The target is a gamma-butyrobetaine hydroxylase-like N-terminal domain-containing protein from Chloroflexota, possibly a single domain of it. Its site combines an exposed strand with neighbouring strands, loops and a short stretch of helix.

Target sequence: MSMTNKVRPTHVTADRERRVVIIQWSDGRECSYSFAGLRAVCPCVLCQGGHALMGRPADRLLLAKSQNDALNLDAATPVGSYAVQFAWNDGHDSGIYTWDYLYEAGL

Starting minibinder, 90 residues: QNLHYATYKDIRKFSKKELKIRIKYTFKYLGIEKSEKFIDKLTDYVFDFAKNNKEVTKKDVKRIAKKFGMSEDDMSYVLGEPNYELTVKN

This is the structural model for those sequences.
Amino acid sequence: MSMTNKVRPTHVTADRERRVVIIQWSDGRECSYSFAGLRAVCPCVLCQGGHALMGRPADRLLLAKSQNDALNLDAATPVGSYAVQFAWNDGHDSGIYTWDYLYEAGL
Amino acid sequence: QNLHYATYKDIRKFSKKELKIRIKYTFKYLGIEKSEKFIDKLTDYVFDFAKNNKEVTKKDVKRIAKKFGMSEDDMSYVLGEPNYELTVKN
Repeated sequence: MSMTNKVRPTHVTADRERRVVIIQWSDGRECSYSFAGLRAVCPCVLCQGGHALMGRPADRLLLAKSQNDALNLDAATPVGSYAVQFAWNDGHDSGIYTWDYLYEAGL
Repeated sequence: QNLHYATYKDIRKFSKKELKIRIKYTFKYLGIEKSEKFIDKLTDYVFDFAKNNKEVTKKDVKRIAKKFGMSEDDMSYVLGEPNYELTVKN
């Protein structure tokens, strides 16, 4: 029996036509994240005014209401087992989104 | 150098000390409590495995997980092998 309670992704789909990331989680939840929302809550040092959002939750209102018709995803790259890095067509690619960050953001 | 975000390819380049630090972090992250002796044995095994194997397969993760009495999901974190599917579609 596993001693861990950490929720983990099972499937991650970045849909460039719909401009959403869909994550199926190990607890059975499915969460949808708009590209605009993800870009707006980017946890990186540059986006957060000098320090990363390590351990801090995303702004869920900003995630939900952000709109950007021009934004699309160029690439999604796994970062070990803990995170994913998104490269956006605005040239920003420094955001490393942990699965903990994404799970909490989708609640 | 970000030992926490290492992939298997990165892990192959670690010293034994670096690998042990990463495994301890992984266990803390996952809420796993194991003795220092267990961690040393796992570190030695993974270090030797990574030195001798250019790739890690799902079969390897399963076999090593069974050897150490850990779940495959937990062992995937140790080995830096994503245990999820990632698709970017148009």

Every structure and every effect on binding described here is computed rather than measured. Each trial alters the running best, and residues belong to the binder unless identified as the target's.

Trial 1. Y84 rests against target P9, T10, V12 and W99, while T87 pairs its backbone with target V12 and A14. Suppose someone swaps in Y84F+T87R. Would that be an upgrade for binding?

Prediction: Yes, an upgrade, and the new running best. F84 keeps those neighbours and adds target P78, while R87 preserves the pairing. Losing the hydroxyl may suit this largely nonpolar patch, though neither substitution is tested alone.

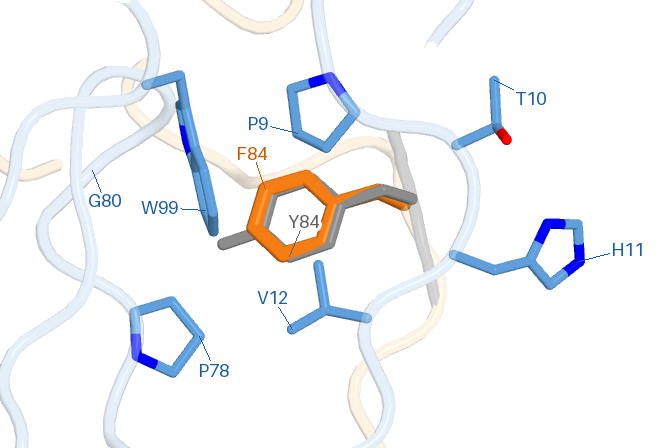
Y84F beside target P9, V12, P78 and W99, with the old side chain gray, the new one orange and target residues blue. Here and below, any dashes link polar atoms that lie close in one sampled model; the text goes by what most predictions agree on, which may be fewer bonds.

Trial 2. H4 and I32 graze target Y82 and S2 respectively, F84 occupies the nonpolar patch, and V88 meets target A14 and R16. Does H4M+I32S+F84S+V88Y make the binder stickier?

Prediction: No, far less sticky. The variant cannot be placed reliably on the target. Serine may leave the patch unfilled, but the other substitutions could also contribute.

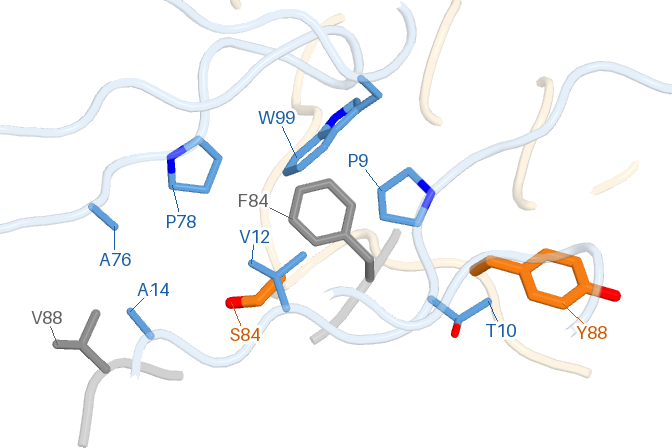
F84S+V88Y laid onto the earlier design's pose, near target P9, V12, A14 and W99.

Trial 3. E33 brushes target S2, binder G80 skims target G80 and S81, P82 leans on target P78, and R87 pairs with the target strand. Would switching to E33L+G80L+P82Y+R87N improve on the running best?

Prediction: No, a large setback, with no dependable bound arrangement. Glycine and proline have unusual backbone preferences, so replacing both may distort the loop leading into the binder's strand.

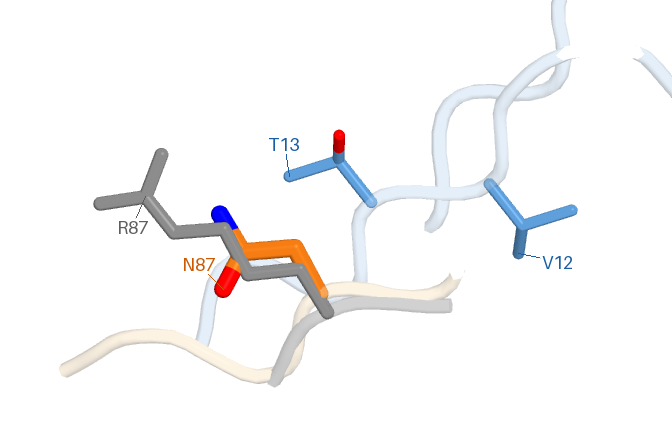
R87N beside target V12 and T13.

Trial 4. D73 contacts target R8, and binder G80 lies near target S81. K89 pairs with the target backbone and forms a salt bridge to target D15. Up, down, or flat: binding after D73E+G80L+K89N?

Prediction: Sharply down. The modelled complex is too uncertain to assign contacts. G80L recurs from the previous trial, which makes it a suspect without isolating it.

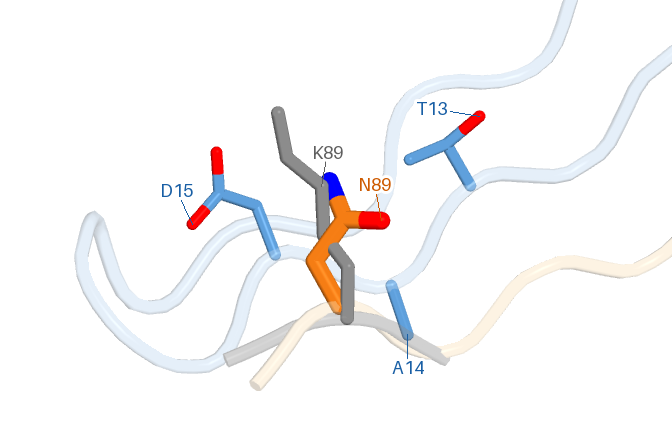
K89N beside target T13, A14 and D15.

Trial 5. A6 grazes target G80, while D73 lies against target R8 with a hydrogen bond involving backbone. Does A6Q+D73W make the association less stable?

Prediction: Yes, much less stable. Q6 brushes target Y82, W73 meets target R8 without the hydrogen bond, and E81 loses its bond to target S81. A bulky ring may fit this polar spot poorly.

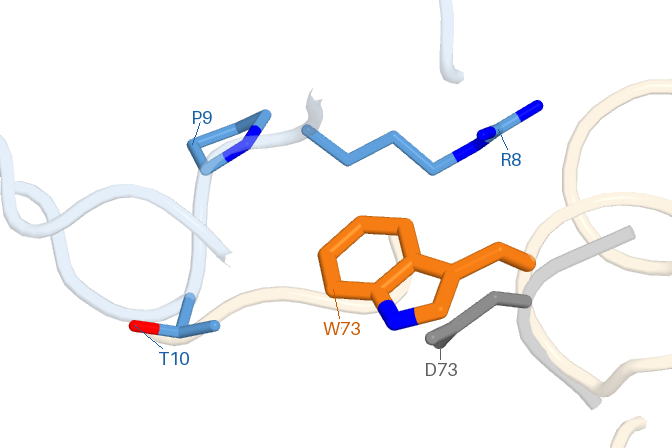
D73W beside target R8, P9 and T10.

Trial 6. L30 contacts target T4 and K6, L86 nestles among target V12, A76 and P78, and R87 supplies backbone pairing. Would swapping in L30Y+L86M+R87M upgrade binding?

Prediction: No, a downgrade. M86 adds target V84 and M87 adds target T13, but Y30 trades its bond to target T4 for contact with target R8. D73 and S76 also lose bonds to target R8 and S81 respectively. These losses may outweigh the extra packing.

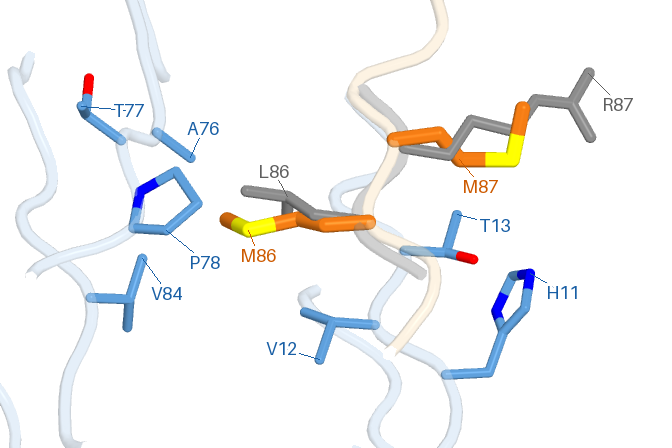
L86M+R87M among target V12, T13, A76, P78 and V84.

Trial 7. G31 skims target M3, E81 hydrogen-bonds to target S81, and K89 has its salt bridge to target D15. Does G31D+E81L+K89I make the binder stickier?

Prediction: Yes, stickier, and all three carry forward. D31 grazes target N5, and L81 gains a backbone-to-backbone bond with target S81. I89 gives up the salt bridge but retains its pairing and its packing against target T13 and D15. Target R8 gains a salt bridge from D73 and a bond from N83, although some contacts with target T4 and R8 disappear. A better-seated loop may explain the gain.

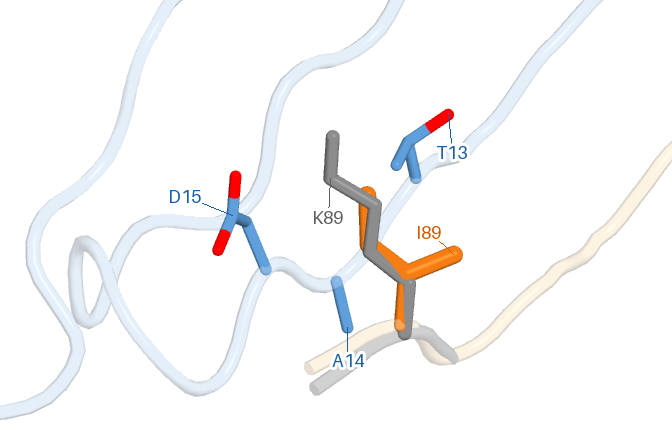
K89I beside target T13, A14 and D15.

Trial 8. D74 brushes the target's N-terminus, and Y77 lies against target S81 and Y82. E85 pairs with target T10 and V12, and V88 meets target A14 and R16. Would D74A+Y77Q+E85Q+V88F improve on the running best?

Prediction: No, a large setback. Q85 keeps the pairing and F88 adds target L73, A75 and A76, but A74 disengages and Q77 makes only glancing contacts. T26 and Y29 lose target Y82, and Y29 loses its bond to target D100. The ring of Y77 may help organise that cluster.

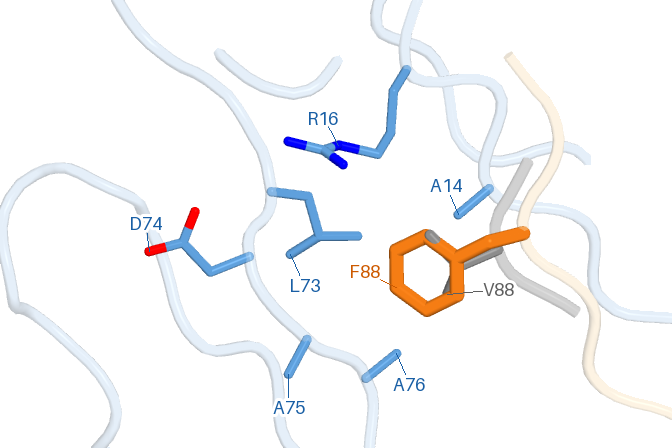
V88F among target A14, R16, L73, A75 and A76.

Trial 9. R22 grazes target Y82, T57 has no lasting contact, D73 forms a salt bridge with target R8, and S76 has a backbone hydrogen bond to target S81. Up, down, or flat: binding after R22F+T57S+D73Q+S76Y?

Prediction: Up, giving a new running best. Q73 stays against target R8 with a hydrogen bond replacing the salt bridge, and Y76 keeps the backbone bond. F22 and S57 make no persistent contact. A neutral partner for the arginine seems sufficient, but the contacts leave the gain unexplained.

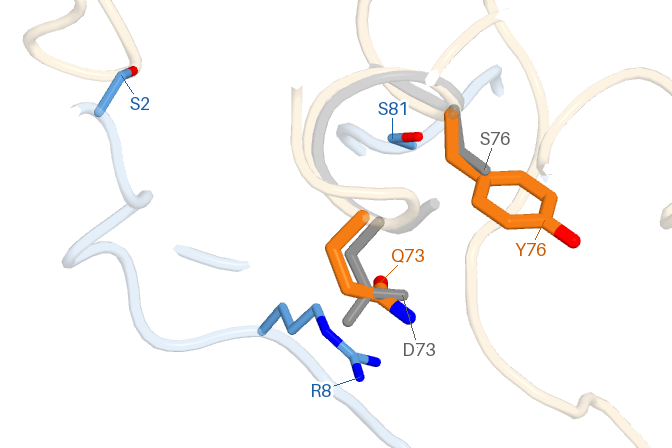
D73Q+S76Y near target S2, R8 and S81.

Trial 10. I11 has no regular target partner, T26 hydrogen-bonds to target Y82, and Q73 to target R8. Does I11L+T26V+Q73D make the association less stable?

Prediction: Yes, less stable. L11 remains unengaged and D73 restores the salt bridge, but V26 only brushes target Y82, and L81 loses its backbone pairing. Valine lacks threonine's hydroxyl, a plausible cost, although reverting position 73 may also matter.

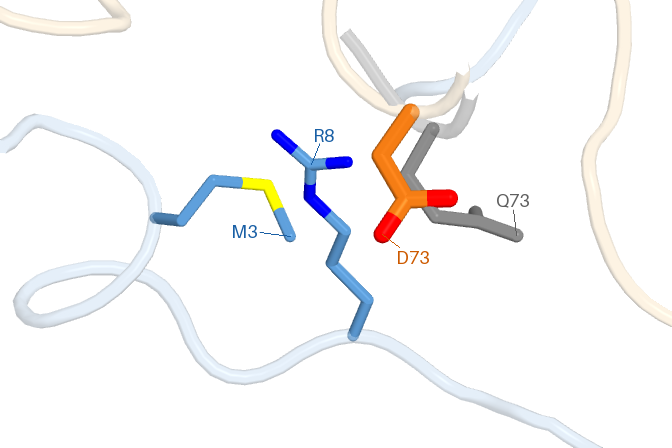
Q73D near target M3 and R8.

Trial 11. D74 rests on target T4, and L81 pairs its backbone with target S81. Suppose someone swaps in D74N+L81A. Would that be an upgrade for binding?

Prediction: No, a downgrade. N74 only skims target T4, and A81 grazes target G80 and S81 without the hydrogen bonds. Alanine has the same backbone groups as leucine, so the loss probably reflects a shift in the loop.

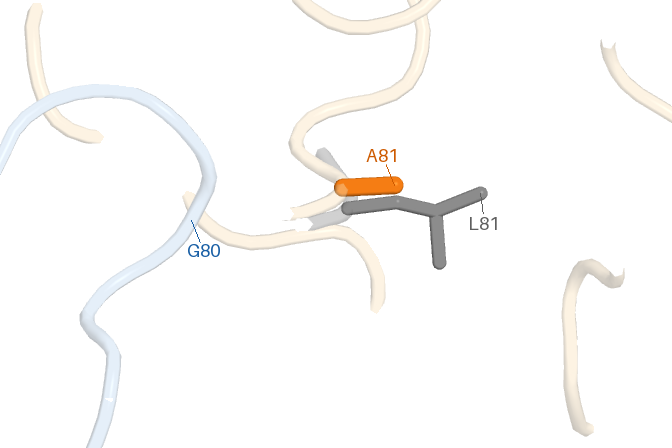
L81A beside target G80.

Trial 12. D74 touches target T4, E85 pairs with target T10 and V12 alongside H11, and L86 contacts target V12, A76 and P78. Does D74N+E85K+L86V make the binder stickier?

Prediction: No, far less sticky. V86 keeps its neighbours, but K85 holds only target V12 and N74 merely brushes target R8. Y29, L81 and N83 lose bonds, though N90 gains some. Reversing the charge at position 85 may unsettle the start of the strand, where neutral glutamine keeps the pairing in trial 8.

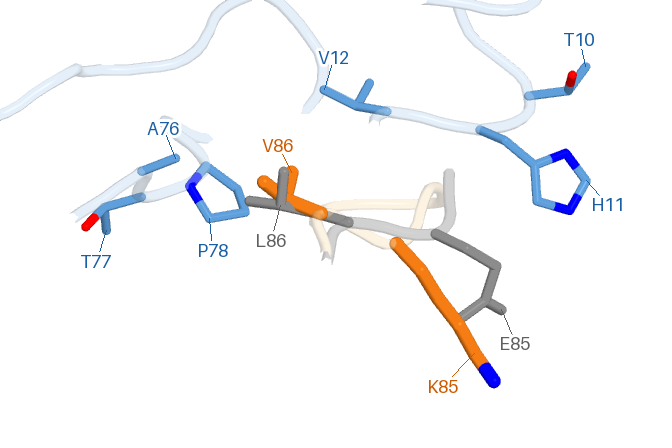
E85K+L86V near target T10, H11, V12, A76 and P78.

Trial 13. L30 skims target M3, T4 and K6, Y76 bonds to target S81, and I89 lies against target T13 and D15. Would switching to L30P+Y76R+I89V improve on the running best?

Prediction: No, a setback. P30 and R76 disengage, and V89 keeps its pairing but loses target T13. Despite new packing elsewhere, T26 and Y29 lose their bonds to target Y82 and D100 respectively, perhaps because proline disturbs their helix.

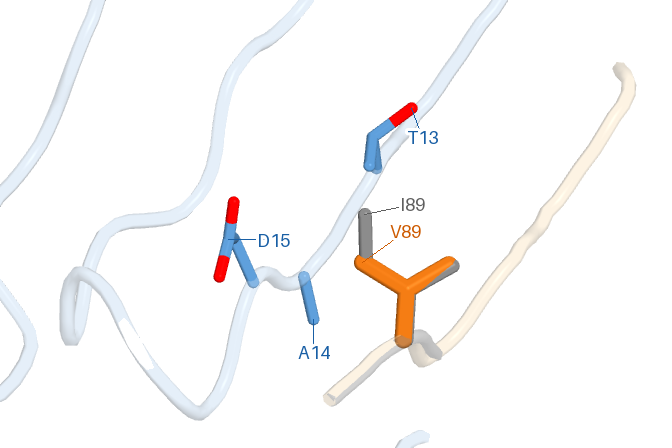
I89V beside target T13, A14 and D15.

Trial 14. D74 sits against target T4, and N83 has a backbone hydrogen bond to target R8. Up, down, or flat: binding after D74A+N83E?

Prediction: Down. E83 forms a salt bridge with target R8 and Y25 reaches target Y82, but A74 loses contact and L81 loses its backbone pairing. The new charge pair apparently cannot make up for those losses.

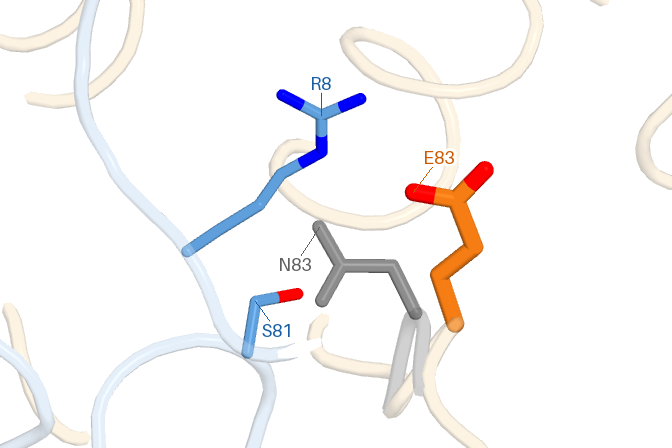
N83E near target R8 and S81.

Trial 15. Q73 and N83 both bond to target R8, while F84 contacts target P9, T10, P78 and W99. Does Q73I+N83I+F84R make the association less stable?

Prediction: Yes, much less stable, and no trustworthy placement emerges. A likely cause is mismatched chemistry, with nonpolar side chains facing the target's arginine and a charge entering its nonpolar patch.

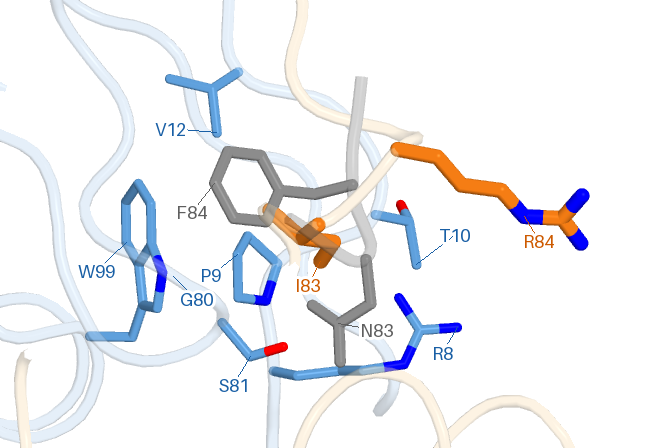
N83I+F84R laid onto the earlier design's pose, near target R8, P9, V12 and W99.

Trial 16. L81 pairs with target S81, F84 fills the patch by target W99, and I89 rests against target T13 and D15. Would swapping in L81Y+F84Y+I89K upgrade binding?

Prediction: No, a large downgrade that leaves the binder's position uncertain. Y84 and K89 both make contacts in the starting design, so suspicion falls on L81Y or on the combination.

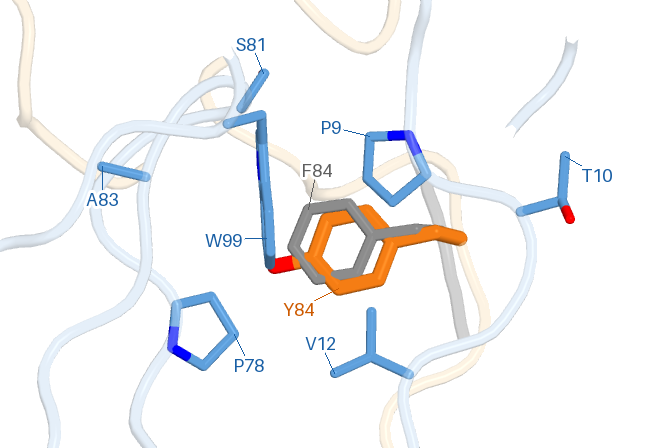
F84Y among target P9, V12, P78 and W99.

Trial 17. E33 has no lasting contact, D74 touches target T4, and F84 meets target P9, T10, P78 and W99. Does E33K+D74E+F84M make the binder stickier?

Prediction: Yes, stickier, and it becomes the running best. K33 stays unengaged, E74 hydrogen-bonds to target S2, and N83 settles against target S81. M84 keeps target P9, T10 and W99 but loses P78. Glutamate's longer reach or methionine's flexible nonpolar chain may help, though their effects cannot be separated.

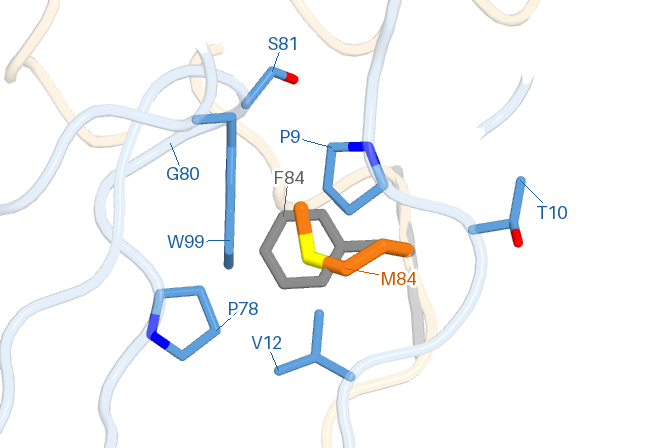
F84M among target P9, T10, P78 and W99.

The trial 17 design is the overall best and is predicted to bind far better than the start. It carries R22F+G31D+E33K+T57S+D73Q+D74E+S76Y+E81L+Y84M+T87R+K89I.

Final sequence: QNLHYATYKDIRKFSKKELKIFIKYTFKYLDIKKSEKFIDKLTDYVFDFAKNNKEVSKKDVKRIAKKFGMSEQEMYYVLGLPNMELRVIN

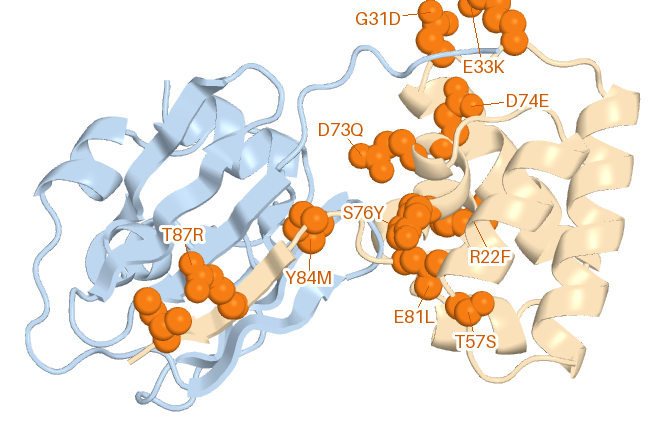
The whole final complex, with the target pale blue, the binder pale orange and side chains that differ from the start as orange spheres.

The predictions favor a binder whose residues 85 to 89 pair backbone to backbone with target T10, V12, A14 and R16. Along this strand, the best design has glutamate at 85, arginine at 87 and aliphatic side chains at 86, 88 and 89, with no need for a salt bridge to target D15. Position 84 does best with a sizeable nonpolar side chain, methionine or phenylalanine, against target P9 and W99.

They also favor a second anchor around target S81, Y82 and D100, supplied by threonine at 26, tyrosines at 29 and 77, and leucine at 81 in a loop retaining binder G80 and P82. Near the target's N-terminus, they favor polar side chains, with Q73 facing target R8 and E74 reaching target S2.

Because the substitutions come in groups, single-position lessons remain inferences. The predictions argue against serine or arginine at 84, lysine at 85, proline at 30, and leucine at 80 or tyrosine at 81. They also discourage adding packing or salt bridges at the expense of the hydrogen bonds around target S81 and Y82.